User: What is the target, and where does the binder sit on it?

Reply: It is a bacterial protein containing a polymerase beta nucleotidyltransferase domain. The site covers a helix near its N-terminus, the following loop, a second helix and residues near the C-terminus.

User: The binder is a nanobody, and these are the sequences.

Target: MNFGLTDMQLDEIIKIISQFDEIESALFFGSRAMNNHKEASDVDIALKGHRVSIDISNKVHSLLEETNLPFFFDVLNYNTLNNEELKYQIDRQGIQFYTNHN

Starting design: QVQLQESGGGLVQSGGSLRLSCAASRNISSFVSMGWYRQAPGNQRELVASIIDDGLTLYVDSVKGRFTISRDIAENTVYLQMNSLNPEDTAVYYCKGITMVGRILNHYWGKGTQVTVSS

Computed backbone of the complex, before any changes:
Amino acid sequence: MNFGLTDMQLDEIIKIISQFDEIESALFFGSRAMNNHKEASDVDIALKGHRVSIDISNKVHSLLEETNLPFFFDVLNYNTLNNEELKYQIDRQGIQFYTNHN
Amino acid sequence: QVQLQESGGGLVQSGGSLRLSCAASRNISSFVSMGWYRQAPGNQRELVASIIDDGLTLYVDSVKGRFTISRDIAENTVYLQMNSLNPEDTAVYYCKGITMVGRILNHYWGKGTQVTVSS
């Protein structure tokens, strides 16, 4: 399992993120990136891309919550992040799981 | 090889309707998603609507309630029904398909069809 997710669960997340050409890469952060998550822990996702807007991150979040995946999701836009501690965590401990090859 | 062919574009008055079609050269059930993007002059291409293979649909806010994406597996075609059109919908509309094999995503684009909405 990758990050406490089955391969099928990870594929579902990737399919949703890939709908948005603006997203250049996506990373897990928080407990799942540090491999200390609990089964029902949030799945924390950072989106990178110079064209990623709040509208895009909100749509990704809504789509993820509409799935049957048994998680709560936290989705944020790295480019507009104001929280220094979160930015540091993502920079140091974030693990990329998706990159846009187009 | 995968080919996507759009049709149904044209000139329409504000408030009018158009139906775009995207015919695929392979079985559309093999795509993990199919959808529509648009590009207006001077803008970047943006998502309009898509269908993900588990039945999940996505619409950009500016088209919600006016546009409907659908597919017909027997006709191997994806549709975009566009109602209540306004001049800001004027763009080239592109069909997009995505396949996924072993987490490798392959993106396929149509050539685009022009939609022009006159005031």
């Amino acid at each position: 399992m990758n990050f406490g997710l089955t391969d099928m669960q990870l594929d579902e997340i990737i399919k949703i993120i890939s709908q948005f050409d603006e997203i250049e890469s996506a990373l897990f952060f928080g407990s799942r990136a540090m491999n200390n998550h609990k089964e029902a822990s949030d799945v924390d996702i950072a989106l990178k891309g110079h064209r990623v807007s709040i509208d895009i991150s909100n749509k990704v979040h809504s789509l993820l919550e509409e799935t049957n995946l048994p998680f709560f999701f936290d989705v944020l836009n790295y480019n507009t992040l104001n929280n220094e501690e979160l930015k540091y965590q993502i920079d140091r401990q974030g693990i990329q799981f998706y990159t846009n090859h187009n | 090889q995968v080919q996507l062919q759009e049709s149904g574009g044209g000139l329409v008055q504000s408030g009018g309707s158009l139906r775009l079609s995207c015919a695929a050269s392979r079985n559309i059930s093999s795509f993990v998603s199919m959808g529509w993007y648009r590009q207006a002059p001077g803008n970047q291409r943006e998502l309009v609507a898509s269908i993900i293979d588990d039945g999940l649909t996505l619409y950009v806010d500016s088209v919600k309630g006016r546009f409907t994406i659908s597919r017909d597996i027997a006709e191997n075609t994806v549709y975009l029904q566009m109602n209540s059109l306004n001049p800001e919908d004027t763009a080239v509309y592109y069909c997009k398909g995505i396949t996924m094999v072993g987490r490798i995503l392959n993106h396929y684009w149509g050539k685009g069809t022009q939609v022009t909405v006159s005031s």

How should I read the results?

Reply: All structures and binding effects are computed estimates that experiments would have to confirm. Each trial edits the best design so far and is compared with it. Numbering is sequential along each chain, not by an antibody scheme.

User: What does p.Asp53Ala + p.Tyr59Glu do?

Reply: It ranks lower, with no reliable bound structure. In the binder's CDR2, Asp53 forms a salt bridge with target Lys15, while Tyr59 only grazes target Lys59. Alanine cannot pair with lysine, a plausible cost, though the edits are not separated.

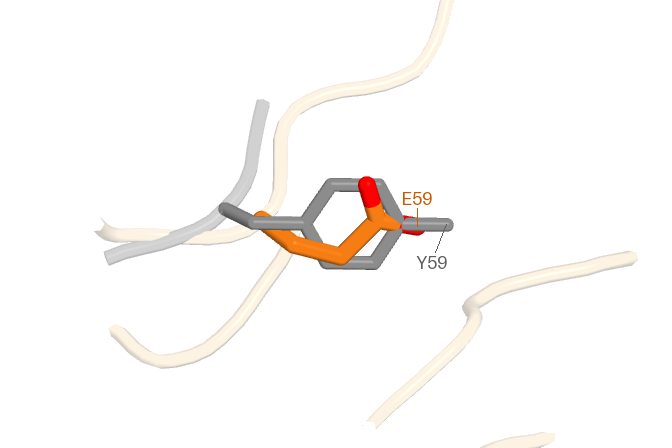
Binder p.Tyr59Glu overlaid on the earlier pose, with no target residue close enough to draw; close-ups show old side chains gray, new ones orange and target residues blue. Only one of the repeated predictions is pictured each time, with dashes for its possible hydrogen bonds; the text goes by what most predictions agree on, which may be fewer bonds.

User: And p.Ser33Gln + p.Thr57Trp?

Reply: The pair underperforms in silico, and its placement is uncertain. Ser33 in CDR1 hydrogen-bonds to target Gln19, and Thr57 in CDR2 brushes target Leu63. Both replacements are larger, so either could crowd the interface.

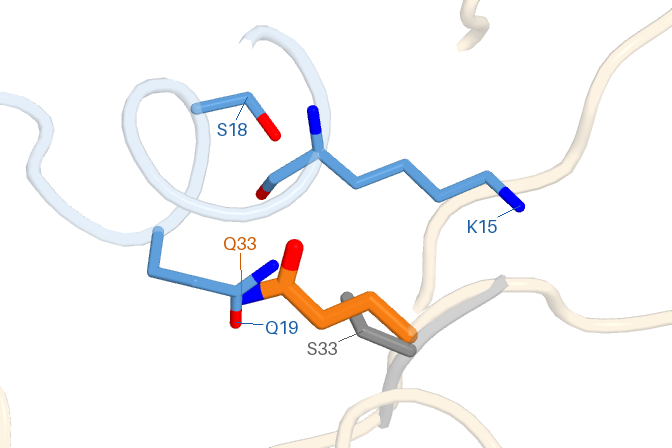
Binder p.Ser33Gln overlaid on the earlier pose, with target Lys15, Ser18 and Gln19.

User: How about p.Ser33Ala + p.Asp53Thr?

Reply: This ranks worse, with no dependable pose. It removes the hydroxyl that bonds to target Gln19 and the charge that pairs with target Lys15. Either loss could matter.

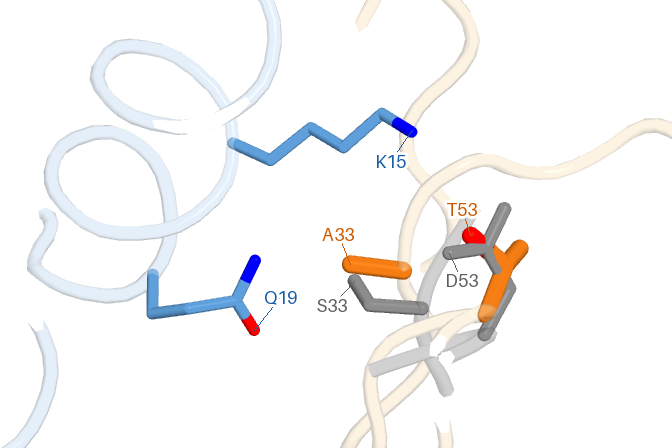
Binder p.Ser33Ala + p.Asp53Thr with target Lys15 and Gln19.

User: What about p.Asp53Glu alone?

Reply: It ranks lower and cannot be placed reliably. Glutamate keeps the charge but is one carbon longer, suggesting that the salt bridge to target Lys15 depends on reach too.

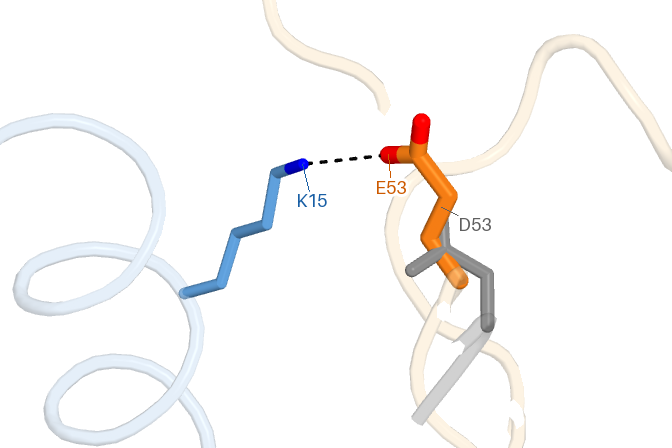
Binder p.Asp53Glu with target Lys15.

User: What happens with p.Leu58Val + p.Leu105Phe?

Reply: The variant ranks worse, its binding mode unresolved. Leu58 in CDR2 rests against target Phe20, Lys59 and Leu63, and Leu105 in CDR3 against target Tyr98. Valine may underfill its patch, or phenylalanine may overfill the other.

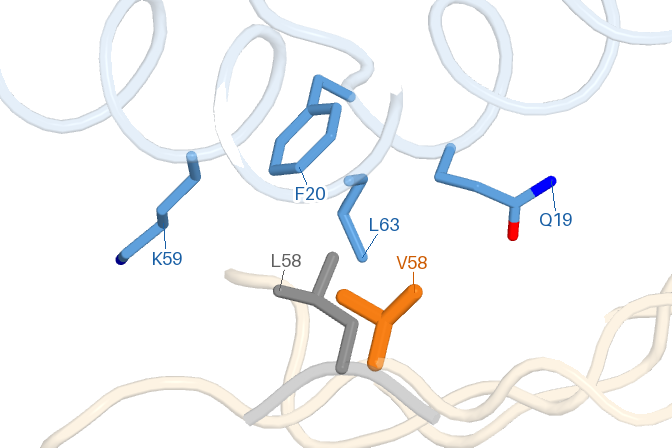
Binder p.Leu58Val with target Gln19, Phe20, Lys59 and Leu63.

User: And p.Leu58Phe?

Reply: It ranks higher and becomes the best design so far. Phe58 keeps leucine's contacts with target Phe20, Lys59 and Leu63, and the binder's framework Leu47 now also touches target Gln19. The broad ring probably covers this largely hydrophobic patch more fully.

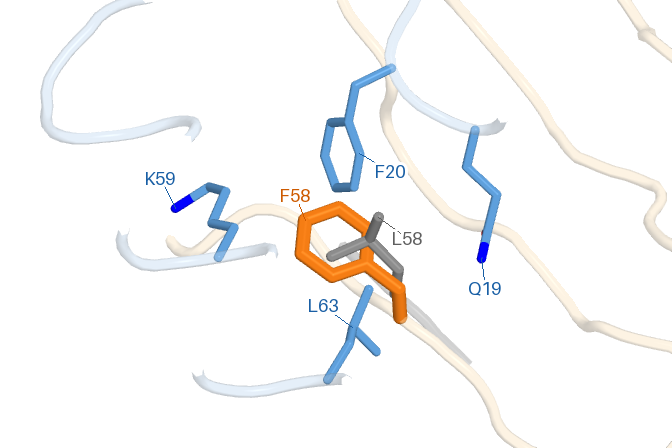
Binder p.Leu58Phe with target Gln19, Phe20, Lys59 and Leu63.

User: How does p.Ser50Thr + p.Phe58Tyr fare?

Reply: It ranks far worse, with no trustworthy pose. Ser50 in CDR2 hydrogen-bonds to target Gln19. Threonine adds a methyl there, while tyrosine adds a hydroxyl to the ring beside target Phe20. This trial alone cannot assign the cause.

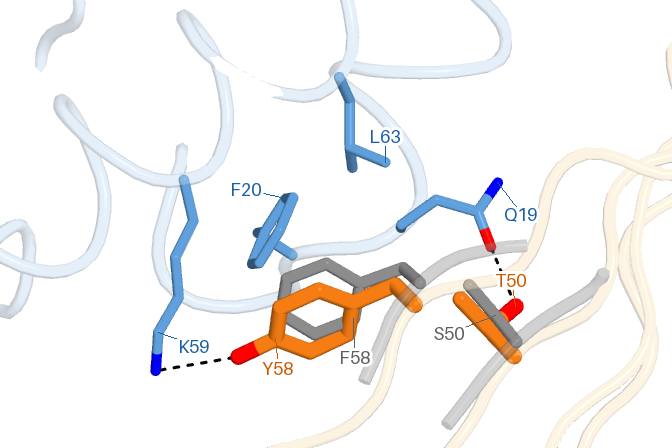
Binder p.Ser50Thr + p.Phe58Tyr with target Gln19, Phe20, Lys59 and Leu63.

User: And p.Val32Ile + p.Phe58Tyr?

Reply: The ranking is about level, so neither edit is kept. Ile32 in CDR1 leans on target Lys15 as valine does. Tyr58 keeps the ring's contacts and adds a hydrogen bond to target Lys59, and binder Trp109 meets target Asp21. Tyrosine's tolerance here points to Thr50 as the previous trial's likely problem.

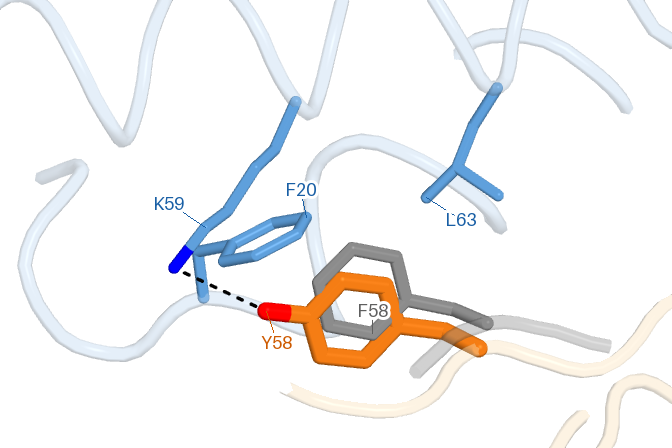
Binder p.Phe58Tyr with target Phe20, Lys59 and Leu63.

User: What does p.Phe58Leu + p.Ile98Leu give?

Reply: A far lower rank, and no settled pose. Leucine at 58 undoes the earlier gain, yet the starting design docks with it. That casts suspicion on CDR3 position 98, where isoleucine's branching may fit target Ser18 better.

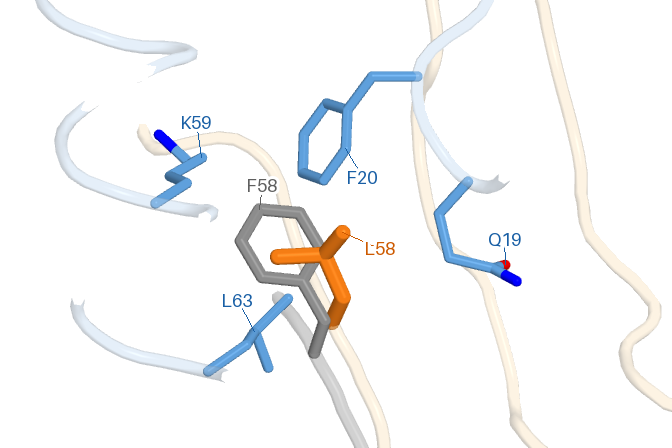
Binder p.Phe58Leu with target Gln19, Phe20, Lys59 and Leu63.

User: What about p.Ser50Tyr?

Reply: It underperforms badly in silico and has no credible placement. A large ring replaces the small serine bonded to target Gln19. Together with the threonine result, this suggests very little spare room.

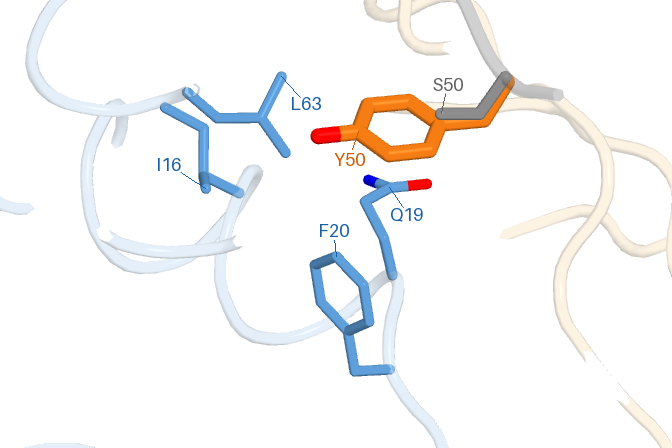
Binder p.Ser50Tyr with target Ile16, Gln19, Phe20 and Leu63.

User: And p.Asp54Ser + p.Val101Glu?

Reply: The pair ranks better, and both edits carry forward. Asp54 in CDR2 sits near target Glu12, acid against acid, whereas Ser54 hydrogen-bonds to it. CDR3 position 101 has no lasting target contact before or after. Relieved repulsion is the likely explanation, although neither edit is tested alone.

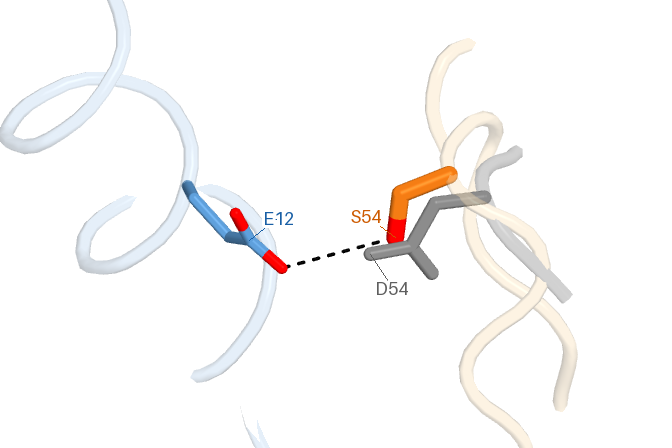
Binder p.Asp54Ser with target Glu12.

User: How about p.Phe58Leu + p.Arg103Leu?

Reply: This ranks far lower, with the pose in doubt. Arg103 in CDR3 forms salt bridges with target Asp7 and Asp11, hydrogen-bonds to the Asp7 backbone and lies along Leu10. Leucine cannot make those polar links, and the favored ring at 58 goes too.

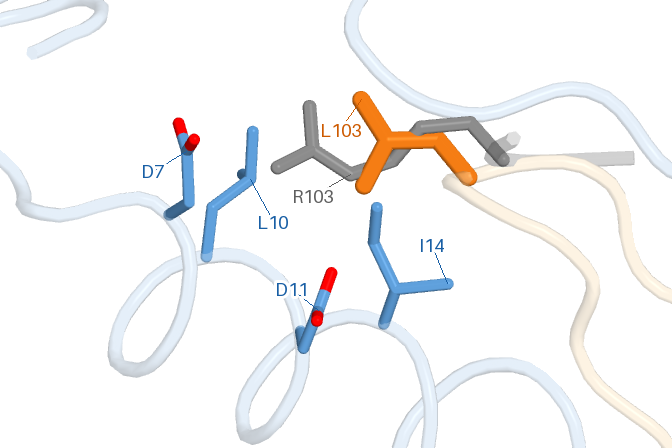
Binder p.Arg103Leu with target Asp7, Leu10, Asp11 and Ile14.

User: And p.Leu56Asp + p.Lys96Leu?

Reply: It ranks much worse and yields no reliable complex. Leu56 in CDR2 nestles against target Ile16, Leu63 and Glu66, an unwelcoming setting for an acid. Lys96 in CDR3 forms a salt bridge with target Asp21, which leucine cannot do. Either edit could be responsible.

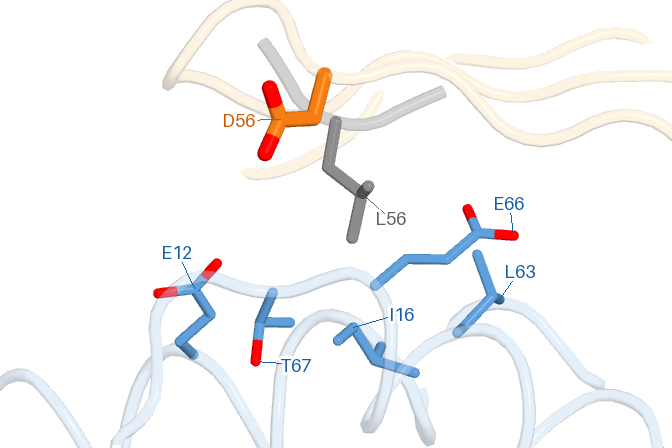
Binder p.Leu56Asp overlaid on the earlier pose, with target Ile16, Leu63 and Glu66.

User: What does p.Leu105Gln do?

Reply: It ranks lower. Gln105 still touches target Ile14 and Tyr98, as leucine does by this stage, and binder Met100 and Arg103 also reach Ile14. However, binder Ser54 loses its bond to target Glu12, and Leu56 leaves target Ile16. A polar amide probably suits this hydrophobic spot less well and may shift the binder.

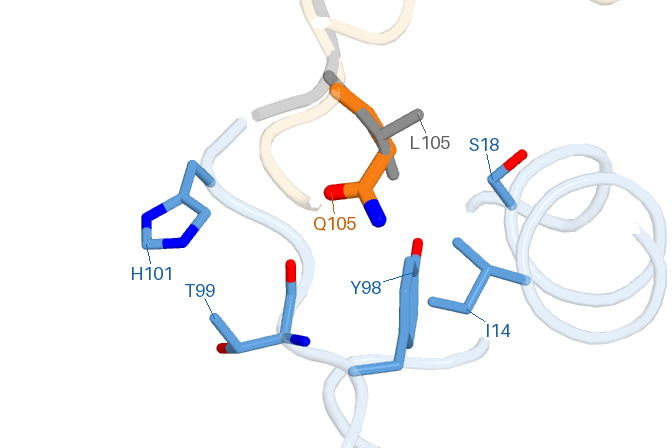
Binder p.Leu105Gln with target Ile14, Ser18, Tyr98 and His101.

User: And p.Asn106Asp + p.His107Ser?

Reply: This outperforms the best design so far in silico and takes its place. In CDR3, His107 by now only skims target Ser18 and Asn100, whereas Ser107 hydrogen-bonds to target His101. Asp106 lightly touches His101, where asparagine has no stable contact. The new bond may help, but the credit belongs to the pair.

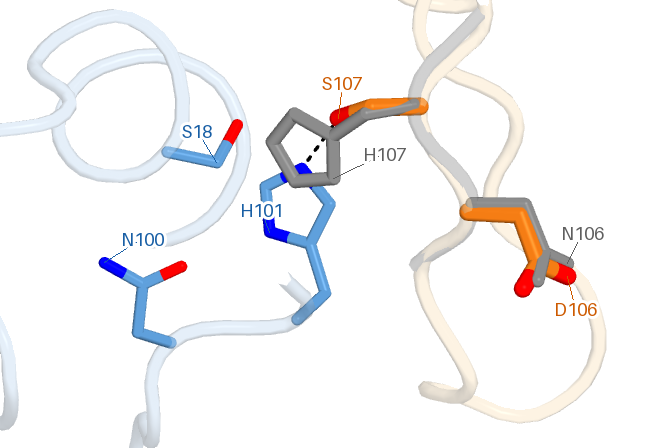
Binder p.Asn106Asp + p.His107Ser with target Ser18, Asn100 and His101.

User: What about p.Ile52Arg?

Reply: It ranks far worse, and the binder's position becomes uncertain. Ile52 in CDR2 now lies against target Glu12. Arginine could in principle pair with that acid, but it may be too long or come too near target Lys15.

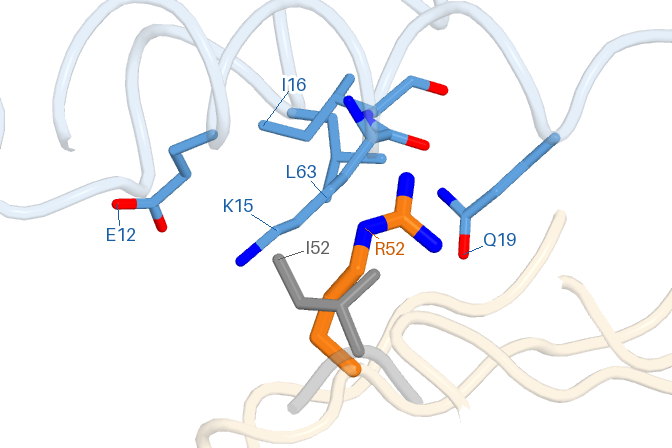
Binder p.Ile52Arg overlaid on the earlier pose, with target Glu12, Lys15, Ile16 and Gln19.

User: And p.Val32Pro + p.Leu105Asn?

Reply: The rank is much lower. Pro32 still meets target Lys15, but Asn105 keeps only target Tyr98, losing leucine's contacts with Ile14 and His101. Binder Ser33, Gln44 and Leu56 also lose packing, while Ser50 and Lys96 gain contacts with target Gln19 and Ser18, respectively. A polar residue at 105 again looks unfavorable, though proline may also strain CDR1.

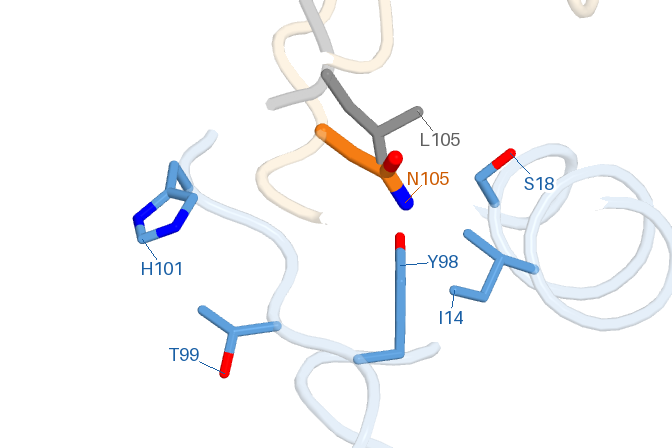
Binder p.Leu105Asn with target Ile14, Ser18, Tyr98 and His101.

User: How does p.Thr57Ile + p.Gly102Glu compare?

Reply: It ranks about the same and is not kept. Binder position 57 only brushes target Leu63 and Glu66 either way, and CDR3 position 102 makes no persistent contact. Binder Asp53 comes near the like-charged target Glu12, with no evident net cost.

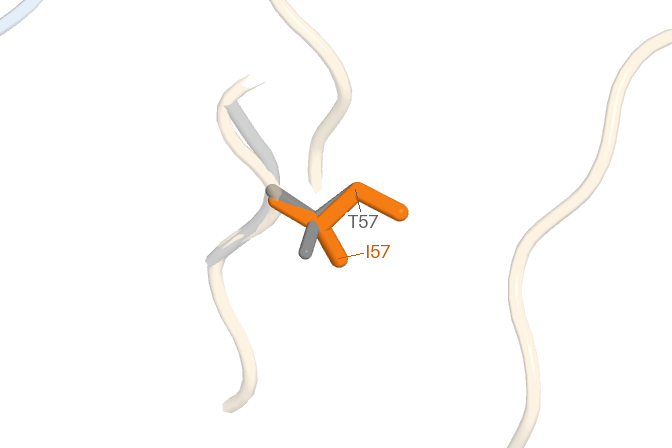
Binder p.Thr57Ile, with no target residue close enough to draw.

User: And p.Ser54Asp + p.Arg103Glu?

Reply: It underperforms by a wide margin in silico, with no convincing pose. Asp54 restores the acid facing target Glu12, and Glu103 replaces the arginine paired with target Asp7 and Asp11. Repulsion is plausible at both spots.

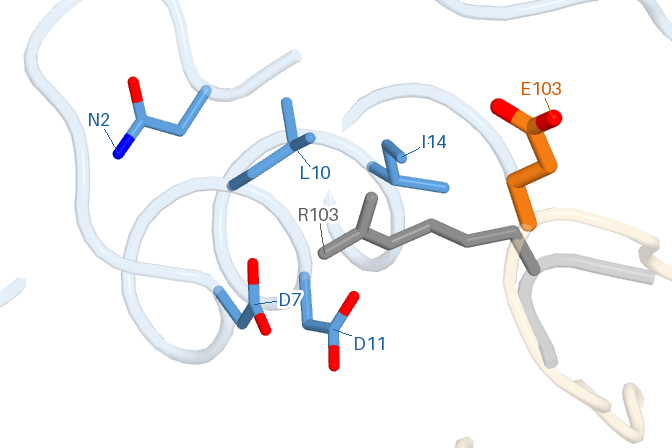
Binder p.Arg103Glu with target Asp7, Leu10, Asp11 and Ile14.

User: Which design is best overall?

Reply: The one carrying p.Asp54Ser + p.Leu58Phe + p.Val101Glu + p.Asn106Asp + p.His107Ser. It ranks far higher than the start, and its interface is predicted with confidence.

Final design: QVQLQESGGGLVQSGGSLRLSCAASRNISSFVSMGWYRQAPGNQRELVASIIDSGLTFYVDSVKGRFTISRDIAENTVYLQMNSLNPEDTAVYYCKGITMEGRILDSYWGKGTQVTVSS

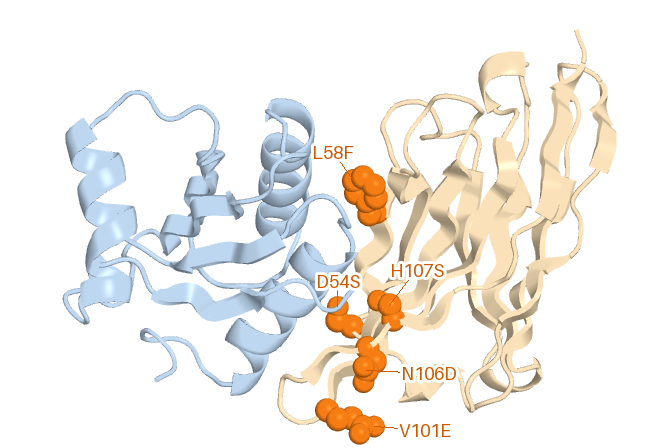
The final complex, with the target pale blue, the binder pale orange and side chains differing from the start as orange spheres.

User: What does this target want from a binder?

Reply: The predictions favor matched charges: binder Asp53 for target Lys15, Lys96 for target Asp21, and Arg103 for target Asp7 and Asp11. They favor serines at binder 33 and 50 for target Gln19, at 54 for target Glu12 and at 107 for target His101.

The hydrophobic patches appear to want an aromatic ring at binder 58, leucines at 56 and 105, and isoleucines at 52 and 98. Several of these preferences rest on paired edits and remain tentative.

The predictions argue against extra bulk at binder 50, arginine at 52, a longer acid at 53, polar residues at 105, and acids at 54, 56 or 103, which face the target's own acids.